# Mutating a minibinder against an RnlA/LsoA DBD domain-containing protein

The starting design is a 93-residue minibinder that rests mainly on its first two helices. Its target is a bacterial toxin RNase RnlA/LsoA DBD domain-containing protein from the unclassified Microgenomates group, possibly just one domain of it.

Target: MPGPITIKLDEQQPWFQYLTPDQKALVRQSFVLLNRERTNRQPAFTDYSFVIFPLAKAYEGFIKKFLFDLDIIGQAAYESDHFRIGKSLNPDLSPRYRDPDWVVDRLDRLCGTIKSQSYSQLLWQTWKACRNQLFHYFPHHQRSLSLKEAEDRLGQLIQTMEITLNCPAFTRVTSSDTIQP

Starting binder: DDDDDDDDDDFFDLDGDDDDIDDQFWALFSVFLRNGVSIDFFIEIFALIMSLSPEGKKKFIKFIRDLYKKNGGKAKALLKDLDEIRAFLKSLS

Predicted starting complex, target first:
């Protein structure tokens, strides 16, 4: 059997501690859904992507908070419900549609790479996998995620958040929060 | 000029194109989660929406947009119409 038997939420880990209270509640909600469905002896659904959605929403908030804490986006963008991850982190966005909210280059200059992958690529690939699975409009993208596959997506979201907090610029900011001019 | 309850106004600021449909579903589910709809309702609605054909998804988003405008352009007001939303989704199956 590939992978672990059951993913468990460890609230002591740094990625969880970094989240806002609302984001923590969303993470807990995904685990409530996962644990509820794992106790069912008969599969109730053909698609378990609903398990992913609350944690993916927390991940959206995580990205905004991380970009804000790095001074990549300002207070207005951070507080706005109109800030769109799809326009901000998509490395394939056509250059003529890139505006000041396109943050790929700034993020990659600050954080660099992990084993030949940039932090922006990691964040974007995780966003695609967890948003595209939930909301694809096109008919041949009607995906049926097993409960195990949904659990794997939860693990992917968590791993990405764990890795992202190792960004060198972020560790310097959190180590130097008492700087005086 | 001072509409305080429109946290999700970009949800309904439509270009009227297929690219906006994914964003509109993302926003709709966010409205449900933010306002504490029951777990059983959330799961049921999610499953119904995700099973829709592309044409069904377009019809559903148009229905939601019409409800949004009927309720004065406030996404939170959709919570008053949960039974109508569920019934419409079932009719699209």
């Amino acid at each position: 059997m590939p992978g672990p038997i059951t993913i468990k939420l460890d609230e002591q880990q740094p990625w969880f501690q970094y989240l806002t209270p609302d984001q923590k509640a969303l993470v807990r909600q995904s685990f409530v859904l996962l644990n509820r469905e794992r106790t069912n002896r008969q599969p109730a659904f053909t698609d378990y992507s609903f398990v992913i959605f609350p944690l993916a929403k927390a991940y959206e908030g995580f990205i905004k908070k991380f970009l804000f804490d790095l001074d990549i986006i300002g207070q207005a963008a951070y507080e706005s419900d109109h800030f769109r991850i799809g326009k901000s982190l998509n490395p394939d966005l056509s250059p003529r549609y890139r505006d000041p909210d396109w943050v790929v280059d700034r993020l990659d200059r600050l954080c660099g790479t992990i084993k030949s992958q940039s932090y922006s690529q990691l964040l974007w690939q995780t966003w695609k996998a967890c948003r595209n699975q939930l909301f694809h409009y096109f008919p041949h993208h009607q995906r049926s995620l097993s409960l195990k596959e949904a659990e794997d997506r939860l693990g992917q979201l968590i791993q990405t958040m764990e890795i992202t907090l190792n960004c060198p610029a972020f560790t310097r900011v959190t180590s130097s929060d008492t700087i005086q001019p | 000029d001072d509409d305080d309850d429109d946290d999700d106004d970009d949800f309904f600021d439509l270009d009227g194109d297929d690219d906006d449909i994914d964003d509109q579903f993302w926003a709709l589910f966010s409205v449900f989660l933010r306002n504490g709809v029951s777990i059983d309702f959330f799961i049921e609605i999610f499953a119904l929406i995700m099973s829709l054909s592309p044409e069904g998804k377009k019809k559903f988003i148009k229905f939601i947009r019409d409800l949004y405008k009927k309720n004065g352009g406030k996404a939170k007001a959709l919570l008053k119409d949960l039974d109508e939303i569920r019934a419409f989704l079932k009719s699209l199956s």

Binder helix 1 lays Trp26, Phe29 and Leu33 against target Phe53 and its surroundings. Helix 2 covers target Phe45, Phe50 and Leu134, while helix 3 reaches the loop carrying target Tyr137. All structures and outcomes here, and so any statements about binding, are computed predictions rather than measurements.

Each round mutates the running best and is compared with it.

## Round 1: aspartate 18 to tyrosine, tryptophan 26 to tyrosine, phenylalanine 29 to methionine

In helix 1, Asp18 has no stable partner, Trp26 lies among target Phe53, Lys57, Trp127 and Arg131 and hydrogen-bonds to Glu60, and Phe29 touches target Phe53 and Phe135. The calculation has no preference, so the start stays.

Tyr26 loses the Glu60 bond, Met29 keeps both aromatic partners, and Tyr18 reaches target Tyr137. Gains and losses may cancel.

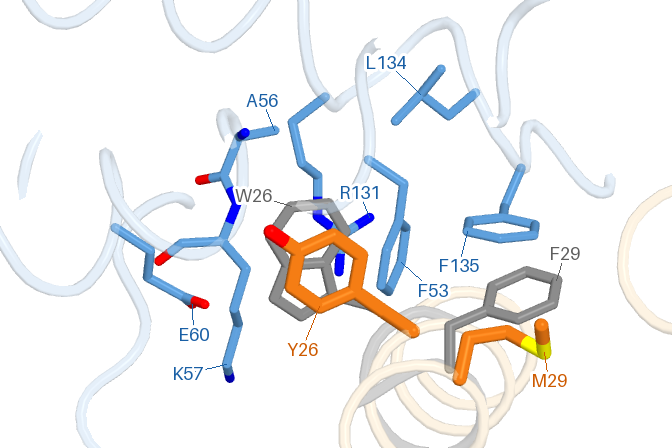
Tryptophan 26 to tyrosine and phenylalanine 29 to methionine near target Phe53, Glu60 and Phe135, with old side chains gray, new ones orange and target residues blue. Only one of the repeated predictions is pictured each time, with dashes for its possible hydrogen bonds; the text counts only contacts that most of the models share.

## Round 2: isoleucine 43 to valine

Ile43, in helix 2, sits against target Leu33, Phe45 and Phe50. The mutation is favored by the calculation and becomes the running best.

Val43 keeps both phenylalanines and lets go of target Leu33, while binder Phe46 gains target Phe135. The smaller side chain may let the helix settle more comfortably.

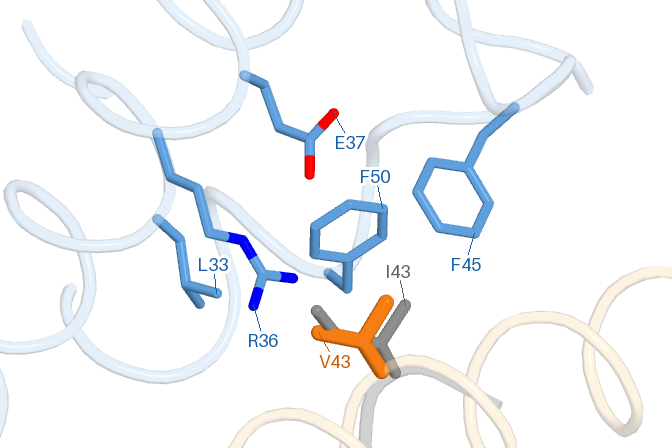
Isoleucine 43 to valine beside target Leu33, Phe45 and Phe50.

## Round 3: isoleucine 21 to methionine, isoleucine 39 to lysine, serine 51 to tyrosine

Ile21 touches target Tyr137. In helix 2, Ile39 grazes target Val32, Leu33 and Arg36, and Ser51 grazes target Gln142. The result is a draw, and nothing is kept.

Lys39 leans on target Val32 and Leu33, Met21 loses its partner, and Tyr51 remains peripheral.

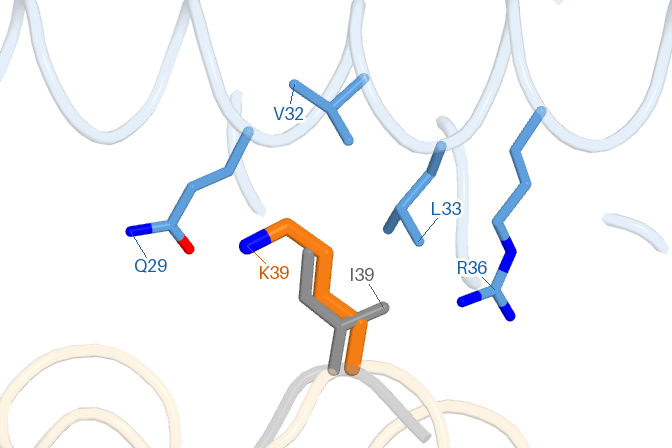
Isoleucine 39 to lysine near target Val32, Leu33 and Arg36.

## Round 4: aspartate 7 to leucine, aspartate 22 to alanine, phenylalanine 46 to tyrosine

Loop residue Asp7 makes a backbone hydrogen bond to the like-charged target Asp81. Asp22 hydrogen-bonds to target His136 and Tyr137, and Phe46 nestles among target Ser49, Phe50, Phe53 and Phe135. The calculation rates this about level, leaving the running best unchanged.

Leu7 and Ala22 give up those bonds. Tyr46 keeps the packing and hydrogen-bonds to target Ser49, suggesting room for a hydroxyl.

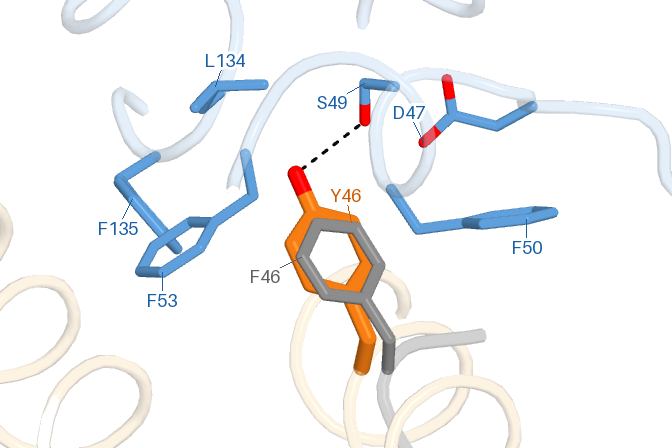
Phenylalanine 46 to tyrosine among target Ser49, Phe50, Phe53 and Phe135.

## Round 5: leucine 33 to tyrosine, phenylalanine 46 to leucine

Binder Leu33 touches target Leu26, Phe53 and Pro54, and Phe46 occupies its largely aromatic pocket. The pair is strongly disfavored by the calculation.

Tyr33 trades target Phe53 for a hydrogen bond to Gln29, while Leu46 no longer reaches target Ser49 or Phe135. Thinner central packing is a plausible cause, though either mutation could be responsible.

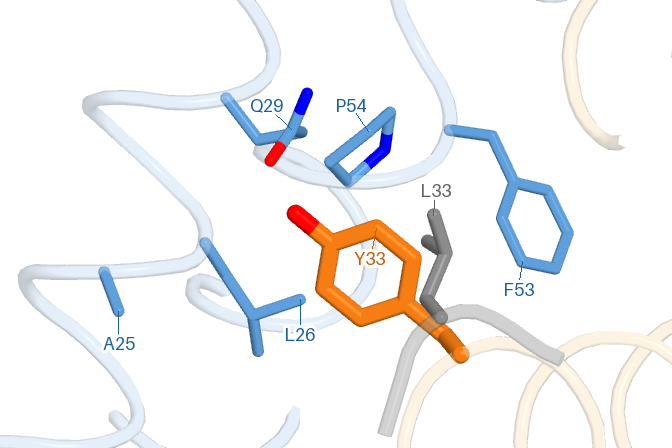
Leucine 33 to tyrosine near target Leu26, Gln29, Phe53 and Pro54.

## Round 6: alanine 47 to leucine, methionine 50 to arginine

Along helix 2, Ala47 touches target Phe45 and Met50 touches target Phe135. The calculation favors the pair, and both are carried forward.

Leu47 spreads across target Phe45, Asp47 and Phe50. Arg50 forms a salt bridge with target Asp47 and hydrogen-bonds to Ser49 and the backbone of Gln133, Leu134 and Arg143. Its guanidinium probably satisfies oxygens that methionine cannot, despite the nearby positive Arg143, but the mutations share the credit.

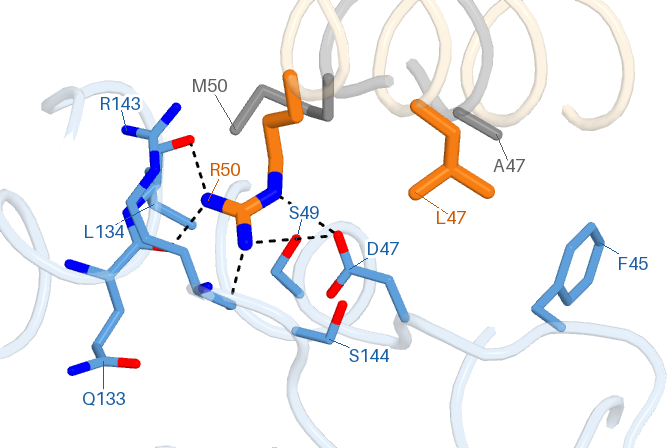
Methionine 50 to arginine and alanine 47 to leucine near target Phe45, Asp47, Gln133 and Arg143.

## Round 7: aspartate 10 to glutamate

Loop residue Asp10 now has no consistent target contact. The calculation is indifferent, so aspartate stays.

Glu10 reaches target Asp81 and His82, but approaching another acid may offset the added packing.

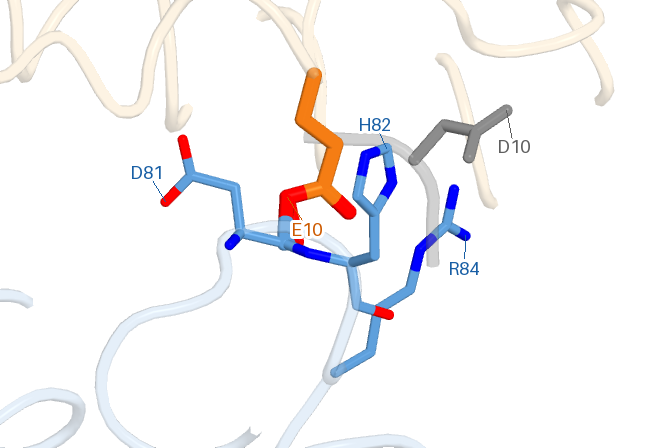
Aspartate 10 to glutamate near target Asp81, His82 and Arg84, with the old binder laid onto the new pose.

## Round 8: aspartate 2 to lysine

Asp2, near the binder's N-terminus, has no lasting hold on the target. Reversing its charge makes no real difference and is not adopted.

Lys2 finds no partner either, which likely explains the tie.

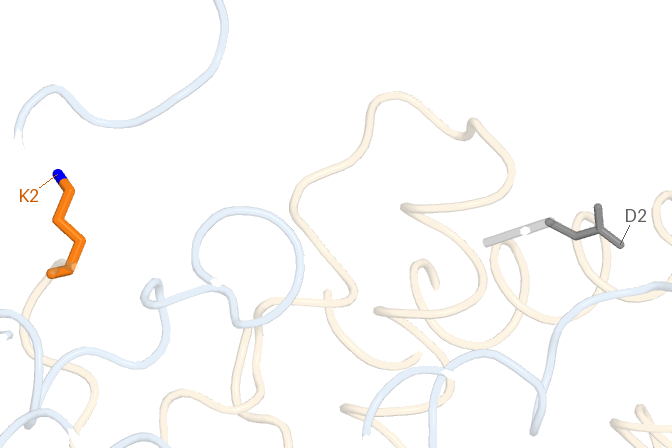
Aspartate 2 to lysine, with the old binder laid onto the new pose and no target residue close enough to draw.

## Round 9: isoleucine 39 to aspartate, proline 54 to arginine, lysine 57 to arginine

Ile39 skims target Val32, Leu33 and Arg36. In helix 3, Pro54 rests on target Tyr137, and Lys57 brushes target Phe135 and Tyr137. This set is favored by the calculation and joins the running best.

Asp39 hydrogen-bonds to target Gln29, both arginines lie against target Tyr137, and Arg57 bonds to the target's Phe135 backbone. Binder Phe42 also gains target Leu33. Polar anchors at opposite edges may help, though no mutation is isolated.

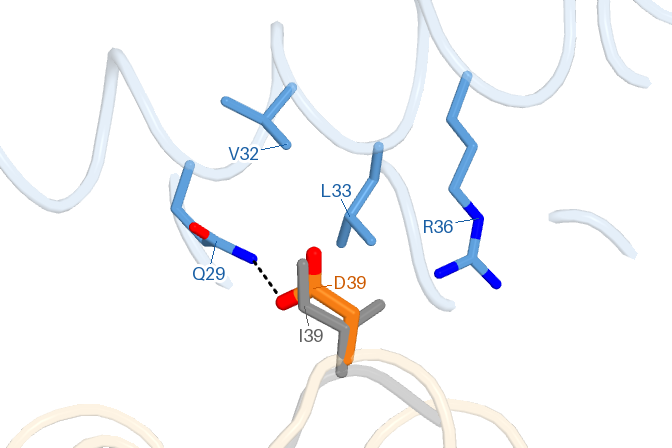
Isoleucine 39 to aspartate near target Gln29, Leu33 and Arg36.

## Round 10: aspartate 13 to lysine, aspartate 22 to alanine

Asp13 sits in a loop without a regular partner, and Asp22 now rests on target Phe135. The outcome is about even, and neither mutation is retained.

Lys13 stays unengaged, while Ala22 touches target Phe135 and His136.

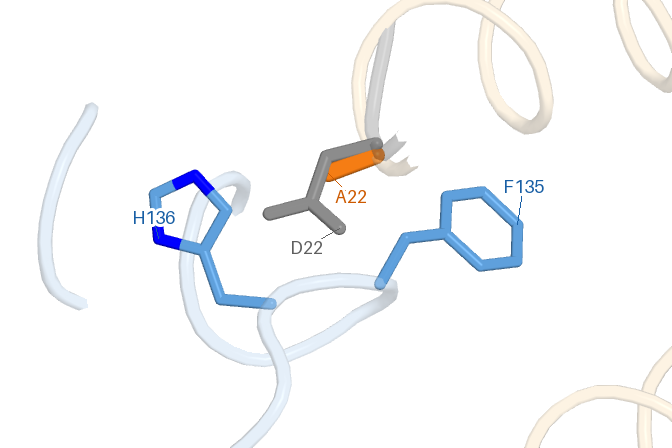
Aspartate 22 to alanine beside target Phe135 and His136.

## Round 11: phenylalanine 29 to tyrosine

Phe29 contacts target Phe53 and Phe135. Adding a hydroxyl is disfavored by the calculation.

Tyr29 has the same partners, so the contacts don't explain the drop. Since methionine was tolerated in round 1, an unsatisfied polar group in a greasy spot is one possibility.

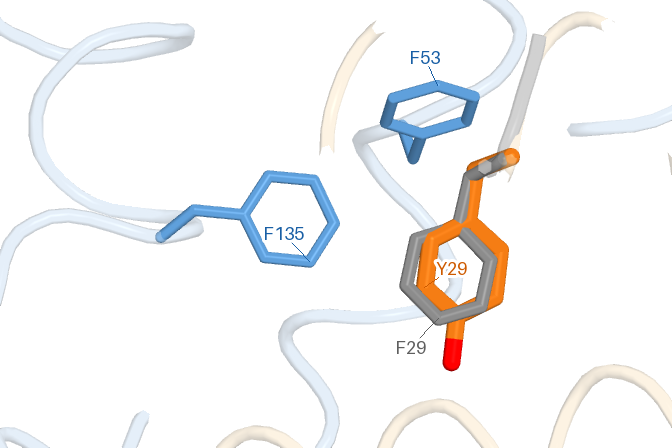
Phenylalanine 29 to tyrosine beside target Phe53 and Phe135.

## Round 12: phenylalanine 42 to methionine, arginine 50 to tryptophan

Phe42 lies on target Leu33 and Phe53, and Arg50 holds its network around target Asp47. The calculation strongly disfavors this pair.

No reliable pose emerges, so new contacts cannot be assigned. Tryptophan cannot reproduce the salt bridge, but losing the Phe42 ring may matter too.

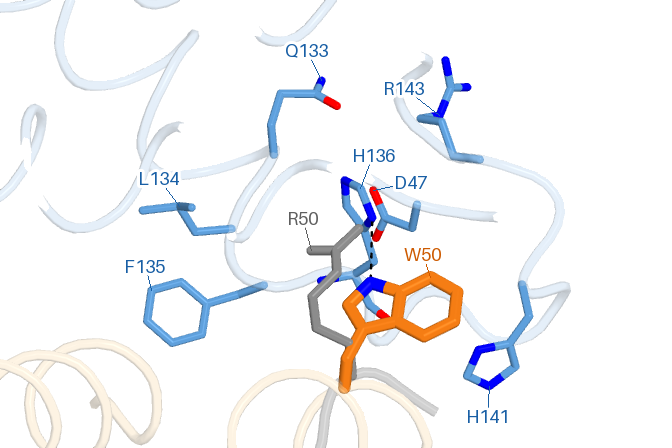
Arginine 50 to tryptophan near target Asp47, Gln133, Leu134 and Arg143.

## Round 13: aspartate 22 to alanine

Asp22 still leans on target Phe135. Alone, this mutation is neither favored nor disfavored, and it is set aside.

Ala22 again touches target Phe135 and His136, so the carboxylate looks dispensable.

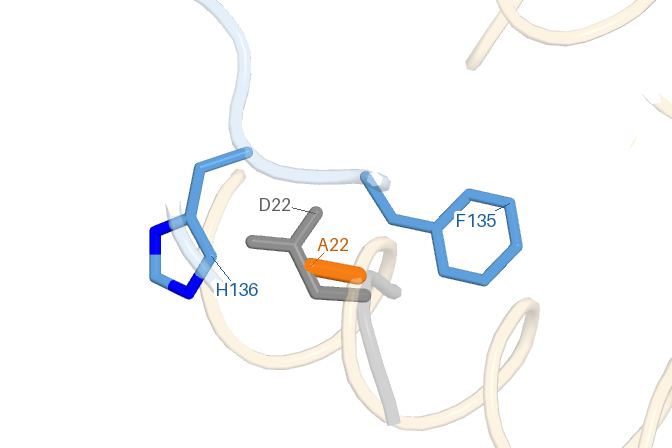
Aspartate 22 to alanine next to target Phe135 and His136.

## Round 14: tryptophan 26 to isoleucine, serine 30 to tyrosine, aspartate 40 to glutamine

Trp26 fills its broad site, Ser30 hydrogen-bonds to target Lys57, and Asp40 forms a salt bridge with target Arg36. Together the mutations are disfavored by the calculation.

Ile26 reaches only target Phe53, Tyr30 packs on target Leu26 and Lys57 without the hydrogen bond, and Gln40 loses the salt bridge. Binder Asp22, Phe25 and Phe29 also slip off target Phe135. The losses probably add up.

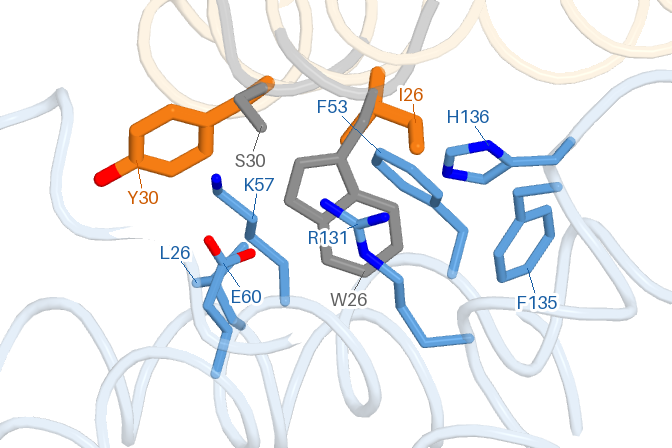
Tryptophan 26 to isoleucine and serine 30 to tyrosine near target Leu26, Phe53, Lys57 and Phe135.

## Round 15: aspartate 8 to phenylalanine, arginine 54 to glutamate

Loop residue Asp8 just reaches target Asp81, and Arg54 lies on target Tyr137. The calculation sees little difference, so the running best stands.

Phe8 makes a backbone hydrogen bond to target Asp81. Glu54 keeps the Tyr137 contact, suggesting that charge matters little there.

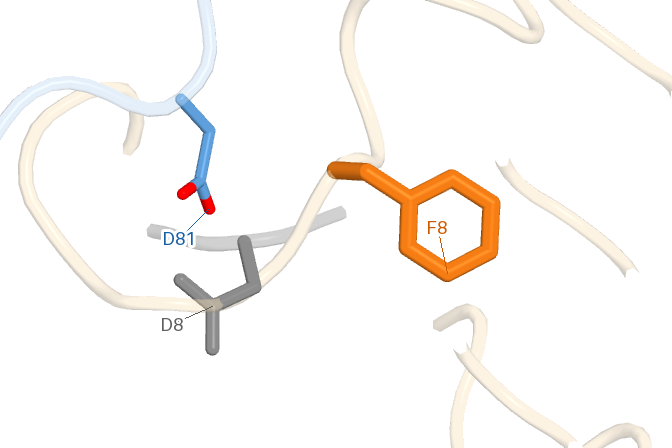
Aspartate 8 to phenylalanine near target Asp81, with the old binder laid onto the new pose.

## Round 16: phenylalanine 42 to leucine, arginine 57 to tyrosine

Phe42 covers target Leu33 and Phe53, while Arg57 touches target Tyr137 and bonds to the Phe135 backbone. This combination is heavily disfavored by the calculation.

Leu42 loses steady contact, and Tyr57 keeps target Tyr137 but not the hydrogen bond. Binder Asp22 and Phe29 leave target Phe135 as well. Either mutation could be loosening the interface.

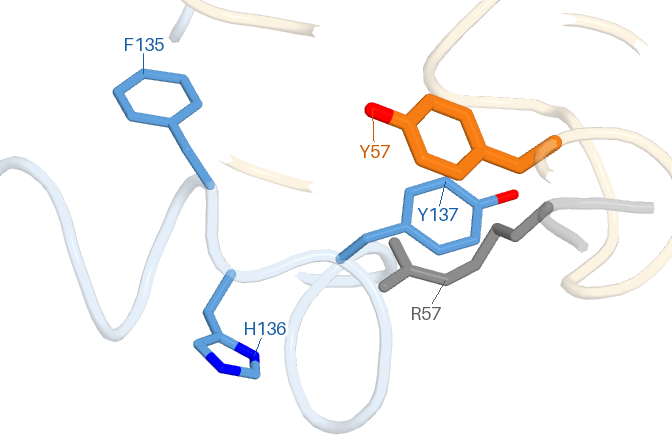
Arginine 57 to tyrosine beside target Phe135, His136 and Tyr137.

## Round 17: aspartate 8 to phenylalanine, tryptophan 26 to aspartate, alanine 87 to serine

Asp8 grazes target Asp81, Trp26 spans target Phe53 to Phe135, and Ala87, in helix 4, has no steady partner. The calculation calls it roughly even, and the mutations are dropped.

Phe8 and Ser87 make no stable contact. Asp26 forms salt bridges with target Lys57 and Arg131, which may compensate for lost packing despite nearby Glu60. Binder Asp23 and Ser30 lose their own bonds to that basic pair.

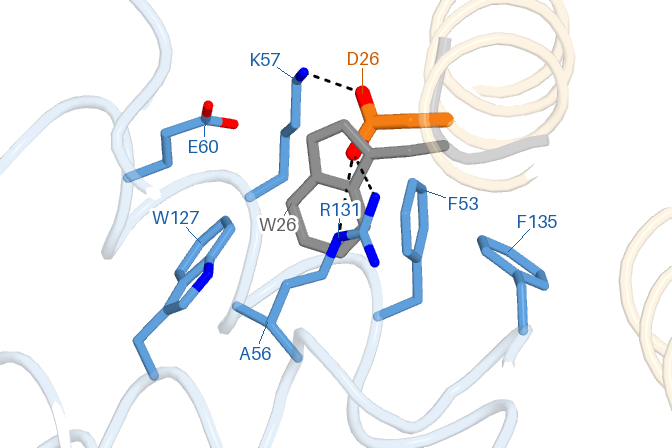
Tryptophan 26 to aspartate among target Phe53, Lys57, Glu60 and Arg131.

## Round 18: valine 43 to leucine, phenylalanine 46 to leucine, arginine 50 to phenylalanine

Val43 touches target Phe45 and Phe50, Phe46 sits in its pocket, and Arg50 pairs with target Asp47. The trio is strongly disfavored by the calculation.

The binder has no dependable placement. Altering helix 2's packing and polar anchor together probably removes too much, though the blame cannot be divided.

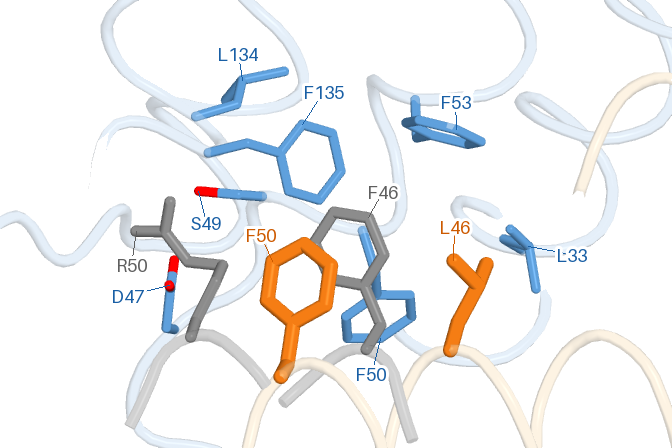
Arginine 50 to phenylalanine and phenylalanine 46 to leucine near target Asp47, Phe50 and Phe53.

## What this target wants from a binder

The overall best comes from round 9 and carries Asp39, Val43, Leu47, Arg50, Arg54 and Arg57. The calculation strongly favors it over the start, and its predicted interface is confident.

Final binder: DDDDDDDDDDFFDLDGDDDDIDDQFWALFSVFLRNGVSDDFFVEIFLLIRSLSREGRKKFIKFIRDLYKKNGGKAKALLKDLDEIRAFLKSLS

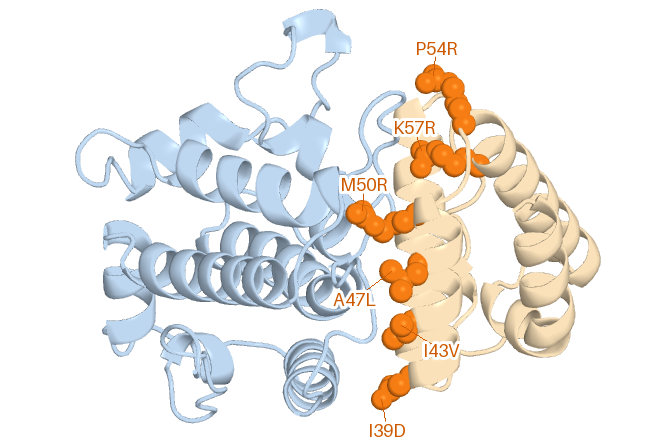
The final complex, with the target pale blue, the binder pale orange and side chains that differ from the start as orange spheres.

The predictions favor a hydrophobic center against target Phe45, Phe50, Phe53 and Phe135. On the binder, that means a nonpolar residue at 29, leucine at 33 and 47, compact valine at 43, and rings at 42 and 46. Valine is the one gain traced to a single mutation.

Around that center, they favor polar side chains with specific partners: Arg50 for target Asp47 and the neighboring backbone, Arg57 for the target's Phe135 backbone, and Asp39 for target Gln29. Binder position 26 appears to accept either an aromatic ring or an acid that pairs with target Lys57 and Arg131. Positions 22 and 54 and the N-terminal loop look permissive.

The predictions argue against tyrosine at 29. Replacing the rings at 42 or 46 with aliphatic side chains, or Arg50 with an aromatic, also looks best avoided, although those changes were only tried alongside others.